Engineer: The target is an LCCL domain-containing protein from Agaricales, possibly just one domain of it.

Target sequence: MAAPSDFTTLNLSGNWVMNKSLSDSTEEILTLQGMGWLKRKAISIGTITVNLKHYKDDGGVEHIDIEQFITGGIPASNEMRTLDWTPRESDDKTFGQVIGKTRRAKAEELDVEFLKNGWTPDTLEQGLVHSYVESNTPKSGTSWIASQTWGFETINGERRYARHLKFTGPKGEDIEARLVYDYLGPLDV

Starting minibinder: MSELEKRESIEILRVEFAEILEAAKAVREETSRKEKRRLKRKLRTMKRQYNEFKANFKERLRNQ

Backbone model:
């Protein structure tokens, strides 16, 4: 289902599902990140849903809390993003030891064309959510960078929540992927 | 467990089992001792992951 017109990068709160027909494959990216064969198959076949809570704390700092589910009994993953561009180490259940930082960024602040192209005018005006996550290589034994922008695009005449991913792999692989999500509804009652 | 989750879990098991069969065939047909050993390790890992997924699926069905 297309995103409601009142959803913008200032309000991403909701339950979303990956639209696999509109999304690029992530198989190679997941492989380079060290994901095992079984999880990659579950992602390829199953349904991927994401619960987002997007809010400001008492100090006015933006937060996006993320809970992701994949069918087949894979435990939900949880990420708590603070949009202050501060690197934070974490132990991601799926990707292992990582270092991540998140911010709101205007397209002009980005140096990768794929991350800044294709967005709706309101997304460009309000700014993209920029997620920069890299492997914590000394702890994880993997080596990669996943840089993403989150925003809204018009695809086949419909407003869609999209993420553009620029991935750099351990041998200098350079992979770009667009992930598209459909709105399922509010998080809870 | 939703009907969609049940259906997709069954499909995942089916596809994974088919891939295990193909991996087993690759082991049988490989003539290089070094490569055959690598393929056997891959196959063992695939079987372990398949069995863990299947057990988890059965557990979720039982707790329905």
């Amino acid at each position: 289902m297309a995103a409601p017109s009142d959803f913008t990068t200032l309000n991403l709160s909701g339950n979303w599902v990956m639209n696999k027909s509109l999304s690029d494959s992530t198989e190679e990216i997941l492989t380079l990140q060290g994901m095992g064969w079984l999880k990659r198959k579950a992602i390829s076949i199953g349904t991927i849903t994401v619960n987002l809570k997007h809010y400001k704390d008492d100090g006015g700092v933006e937060h996006i809390d993320i809970e992701q589910f994949i069918t087949g009994g894979i435990p939900a993953s949880n990420e708590m993003r603070t949009l202050d561009w501060t690197p934070r180490e974490s132990d991601d259940k799926t990707f292992g030891q990582v270092i991540g930082k998140t911010r709101r960024a205007k397209a002009e602040e980005l140096d990768v064309e794929f991350l800044k192209n294709g967005w709706t005018p309101d997304t460009l005006e309000q700014g993209l959510v920029h997620s920069y996550v890299e492997s914590n290589t000394p702890k994880s034994g993997t080596s990669w960078i996943a840089s993403q922008t989150w925003g809204f695009e018009t695809i086949n005449g419909e407003r869609r929540y999209a993420r553009h991913l620029k991935f750099t792999g351990p041998k200098g692989e350079d992979i770009e992927a667009r992930l598209v999500y459909d709105y399922l509804g509010p998080l809870d009652v | 467990m939703s009907e969609l989750e049940k259906r997709e879990s069954i499909e995942i098991l089916r596809v994974e089992f088919a891939e295990i069969l193909e991996a087993a065939k690759a082991v049988r047909e490989e003539t290089s001792r070094k490569e055959k050993r690598r393929l056997k390790r891959k196959l063992r890992t695939m079987k372990r992951q398949y069995n863990e997924f299947k057990a988890n699926f059965k557990e979720r069905l039982r707790n329905q």

Analyst: All structures and binding effects here are computed estimates, and would need to be confirmed by experiment.

Engineer: What does I12V/R60T do, with one substitution in each binder helix?

Analyst: Predicted affinity falls. In the parent, I12 packs against target A42 and I45, while R60 hydrogen bonds to the backbone of target G72. The mutant has no reliable pose. Valine is a carbon shorter than isoleucine and threonine lacks arginine's reach, so either could weaken a contact. The starting design remains the parent.

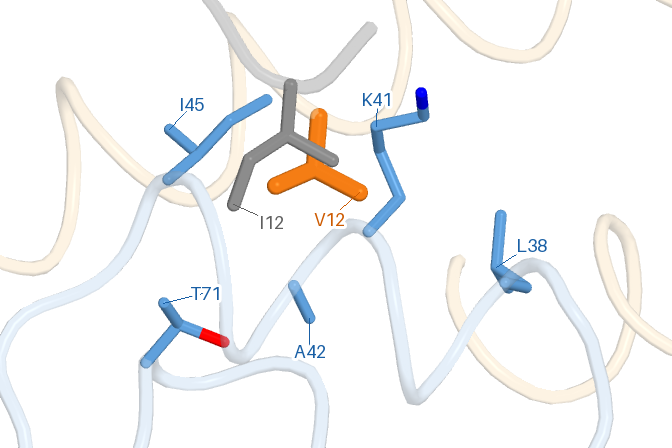
I12V is shown near target A42 and I45, with the old side chain gray, the new one orange and target residues blue. In every panel, a dashed line is a polar contact in that particular model; some don't hold up in repeat predictions, and the text doesn't count them.

Engineer: How about E8T/Q49Y?

Analyst: Predicted affinity falls, and the pair is dropped. Binder E8, in helix 1, normally hydrogen bonds to target T47, including its backbone, and to T71. Binder Q49, in helix 2, lies against target W37 and L38 and bonds to the L38 backbone. Threonine may be too short for the first role and tyrosine ill-shaped for the second, but the mutant's placement is too uncertain to tell.

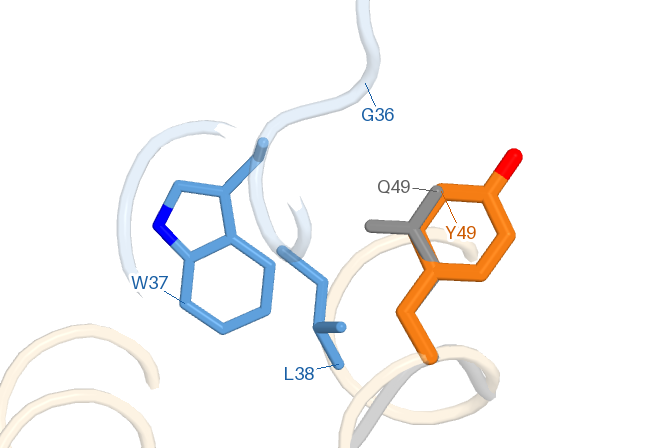
Q49Y is laid onto the parent's pose beside target G36, W37 and L38.

Engineer: What happens with M46F/Q49V, both in helix 2?

Analyst: The mutant's predicted affinity falls, so the parent stays. Binder M46 rests on target W37, and phenylalanine could in principle do likewise. Valine, however, has no side-chain group to replace the hydrogen bond from binder Q49. That is a plausible cost, though no dependable complex emerges and the substitutions cannot be separated.

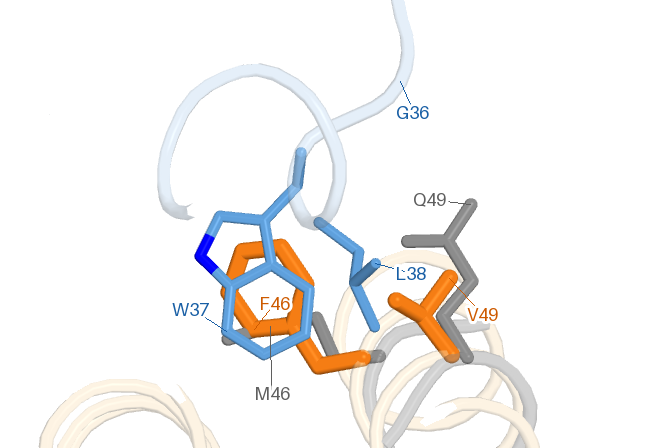
Q49V and M46F are overlaid on the parent's pose near target G36, W37 and L38.

Engineer: And L4I/E8R, near the start of helix 1?

Analyst: Predicted affinity falls below the parent's. Binder L4 only grazes target T47, so E8 has more to lose. Arginine reverses its charge and offers hydrogen bond donors where glutamate offers acceptors, which may not suit the loops carrying target T47 and T71. This is inference, as the binding geometry is unresolved.

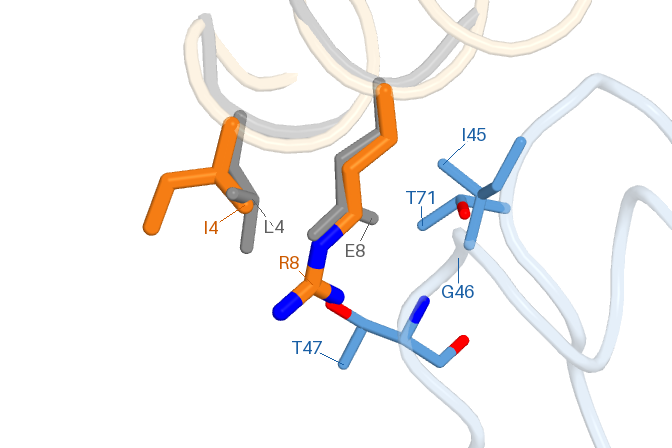
E8R and L4I are placed on the parent's pose near target I45, G46, T47 and T71.

Engineer: What about L4H/E8D/M46R?

Analyst: Predicted affinity falls, leaving the parent unchanged. Aspartate keeps the charge of binder E8 but is a carbon shorter, and may not reach the target threonines. The mutant also puts histidine at the interface's edge and a charge where methionine meets target W37. With no trustworthy pose, none can be singled out.

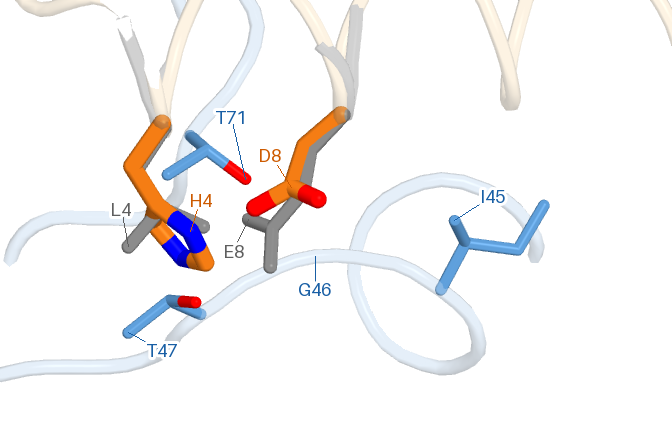
E8D and L4H are superimposed on the parent's pose near target I45, G46, T47 and T71.

Engineer: How does K42R/M46L/Q49E in helix 2 compare?

Analyst: Predicted affinity rises, and this mutant becomes the parent. Binder position 42 goes from no steady contact to brushing target W37. L46 touches target W37 and L38 only lightly, and E49 keeps glutamine's packing on L38. In binder helix 1, V15 gains contact with target W37, while E16 loses it and E19 loses both its hydrogen bond to W37 and its salt bridge to target K41. These contacts do not readily explain the gain, and no single substitution can take the credit.

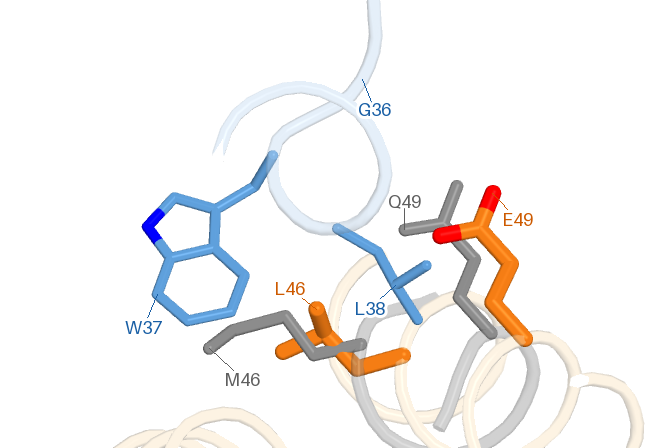
Q49E and M46L are shown with target G36, W37 and L38.

Engineer: What does K54L do on that background?

Analyst: Predicted affinity holds about level. Neither lysine nor leucine at this helix 2 position makes steady contact with the target, so the added hydrophobic surface probably has nothing to pack against. It is not kept.

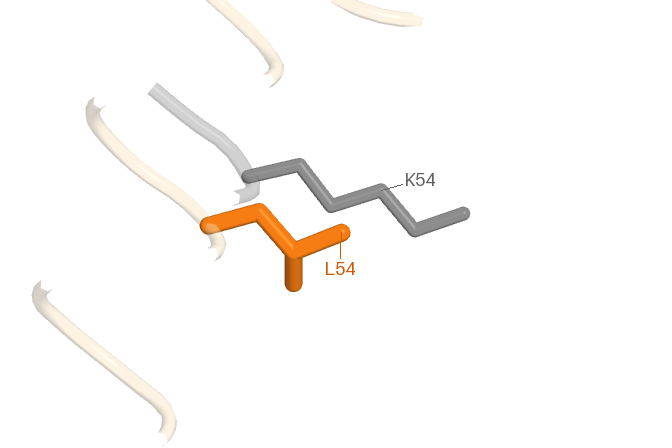
K54L is shown with no target residue close enough to draw.

Engineer: And E16A, in helix 1?

Analyst: Predicted affinity rises sharply, making this the new parent. Alanine packs on target L38, as glutamate does, and the binder's other helix gains contacts: L46 with target W37 and F53 with L38. Holding a carboxylate against hydrophobic residues costs it favorable interactions with water, so removing it probably helps. The small methyl group may also let the surrounding side chains settle closer, and alanine suits a helix well.

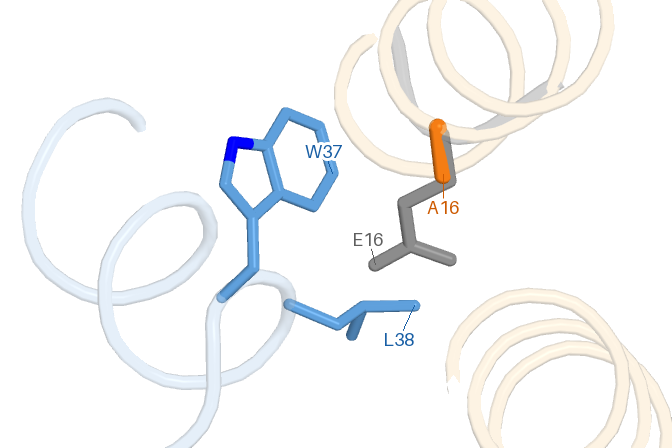
E16A is shown beside target W37 and L38.

Engineer: What comes of V15I/E49F/R60H?

Analyst: Predicted affinity falls, and the binder adopts a different pose. In the parent, binder V15 packs on target W37, K41 and I45, E49 bonds to the target L38 backbone, and R60 lies on target G72. In the mutant, I15 meets target I74, F49 sits among target A42, I45, G46, I70, T71 and I74, and H60 moves to target W37 and L38. Losing the polar anchor at binder position 49 may encourage this rearrangement, and phenylalanine's broad contacts bring no net benefit. The parent stands.

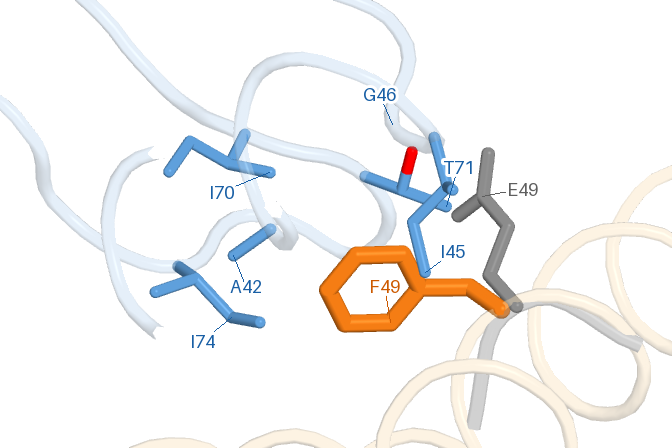
E49F is shown with the old binder laid onto the new pose, among target A42, I45, G46, I70, T71 and I74.

Engineer: How does L46W/N56Q fare, both in helix 2?

Analyst: Predicted affinity rises, and both substitutions are carried forward. Binder W46 packs on target W37 like leucine, but offers a broader aromatic face. Binder position 56 stays peripheral, skimming target G72 and G73 before and only G73 afterward. Binder A16 now meets target W37, and E19 trades its packing there for the restored hydrogen bond and the salt bridge to target K41. Binder V15 loses target W37, and R60 loses target G72. Tryptophan seems the likelier contributor, though it is not tested alone.

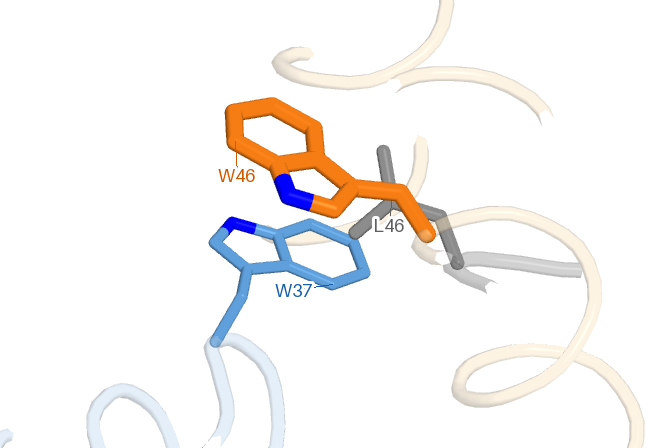
L46W is shown next to target W37.

Engineer: What about I12N by itself?

Analyst: Predicted affinity falls steeply, and the mutant cannot be placed with confidence. Binder I12 packs on target A42 and I45, nonpolar side chains that offer an amide no hydrogen bond partner. This single substitution suggests that hydrophobic packing here is central to the interface. Isoleucine stays.

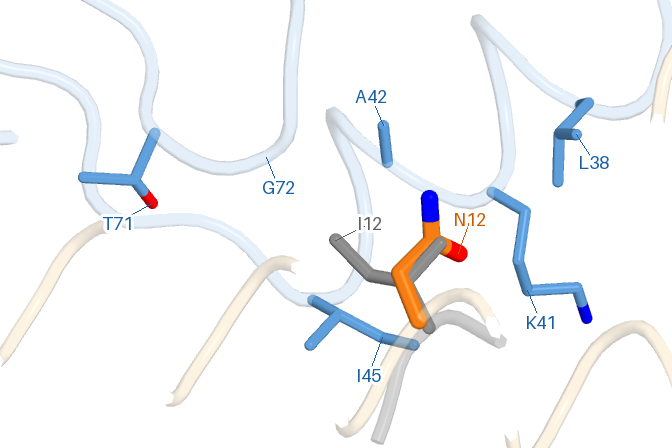
I12N is shown with target L38, K41, A42, I45, T71 and G72.

Engineer: And Q56K?

Analyst: Predicted affinity is essentially unchanged, so the parent keeps glutamine. Its faint contact with target G73 disappears with lysine, which finds no steady partner. That contact apparently matters little.

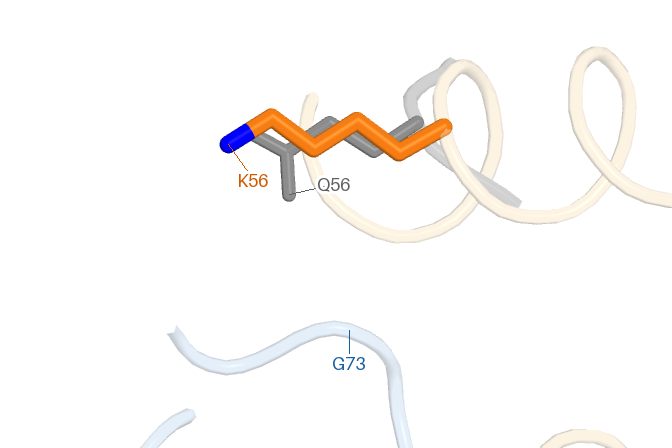
Q56K is shown near target G73.

Engineer: What does I12M/V15L do in helix 1?

Analyst: There is a large fall in predicted affinity, and the pair is discarded. Binder M12 keeps target A42 and I45 and also reaches L38 and K41, while L15 packs on I45 as valine does. Binder E8 gains contact with target I45 and Y50 with target W37, but E49 loses the hydrogen bond it makes to the W37 backbone in the parent. The longer side chains may shift the binder's seating, so touching more residues need not mean fitting better.

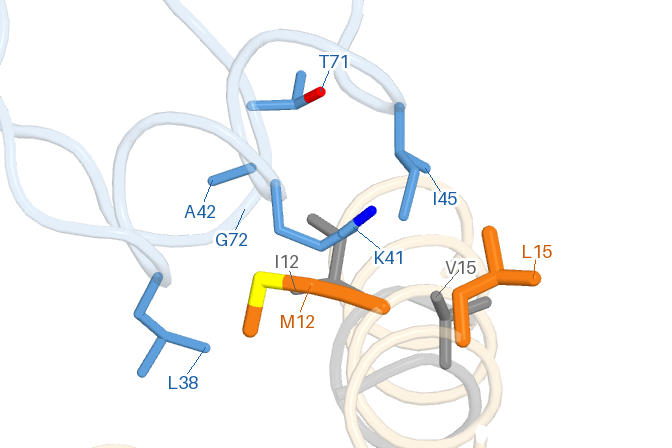
I12M and V15L are shown with target L38, K41, A42, I45, T71 and G72.

Engineer: How about I12L/Y50I?

Analyst: Predicted affinity falls relative to the parent, which is retained. Like methionine, leucine at binder position 12 extends the contacts from target A42 and I45 to L38 and K41. In helix 2, Y50 brushes target W37 and L38, whereas isoleucine brushes only L38. Leucine matches isoleucine's size but branches farther from the backbone, so shape may matter at position 12, though Y50I could share the blame.

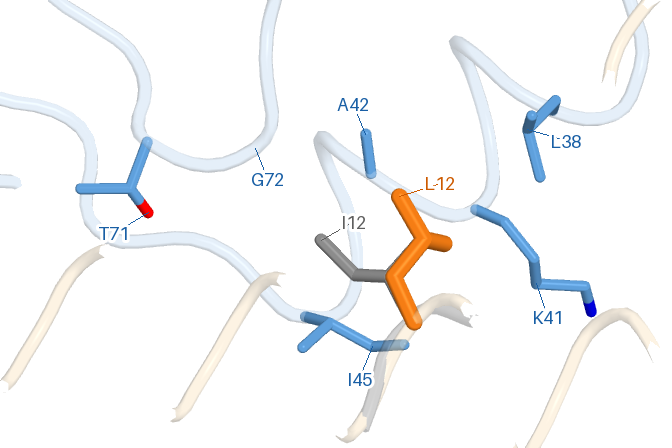
I12L is shown with target L38, K41, A42, I45, T71 and G72.

Engineer: What happens with E19V/E49D?

Analyst: Predicted affinity falls a long way. Binder V19 packs on target W37 but cannot replace glutamate's hydrogen bond to it or the salt bridge to target K41. Binder E49 bonds to the backbone of target W37 and L38 and packs on L38, while the shorter aspartate has only a hydrogen bond to W37. Both sites lose polar interactions, and either could account for much of the drop. Neither substitution is kept.

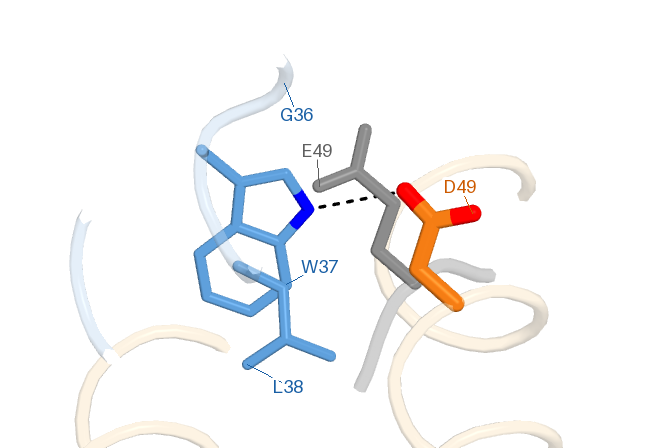
E49D is shown beside target G36, W37 and L38.

Engineer: Which design is best overall?

Analyst: The current parent, which is E16A/K42R/M46W/Q49E/N56Q relative to the start. Its predicted affinity is far higher than the starting design's, and its interface is modelled with confidence.

Final sequence: MSELEKRESIEILRVAFAEILEAAKAVREETSRKEKRRLKRRLRTWKREYNEFKAQFKERLRNQ

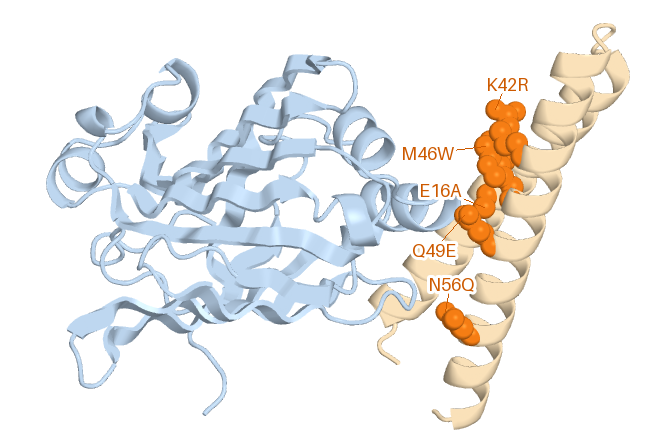
The final complex shows the target in pale blue, the binder in pale orange and side chains that differ from the start as orange spheres.

Engineer: So what does this target want from a binder?

Analyst: The predictions favor close nonpolar packing along the target helix from W37 to I45. Binder I12 covers target A42 and I45, with V15 and E11 also against I45. Binder A16, I20 and W46 gather around target W37, and F53 lies on target L38 and G72. The clearest single lessons are to keep position 12 hydrophobic, preferably isoleucine, and to use a small, uncharged alanine at 16.

Around that core, the predictions favor glutamates with the reach to make polar contacts: binder E8 to target T47 and T71, E19 to target W37 and K41, and E49 to the backbone of target W37 and L38. That evidence comes from combined substitutions and is less certain. Binder positions 54 and 56 seem indifferent to the single changes tried. The things to avoid are a polar side chain at binder position 12, glutamate at 16 and, more tentatively, longer side chains at 12 and 15 or shorter or nonpolar replacements for the anchoring glutamates.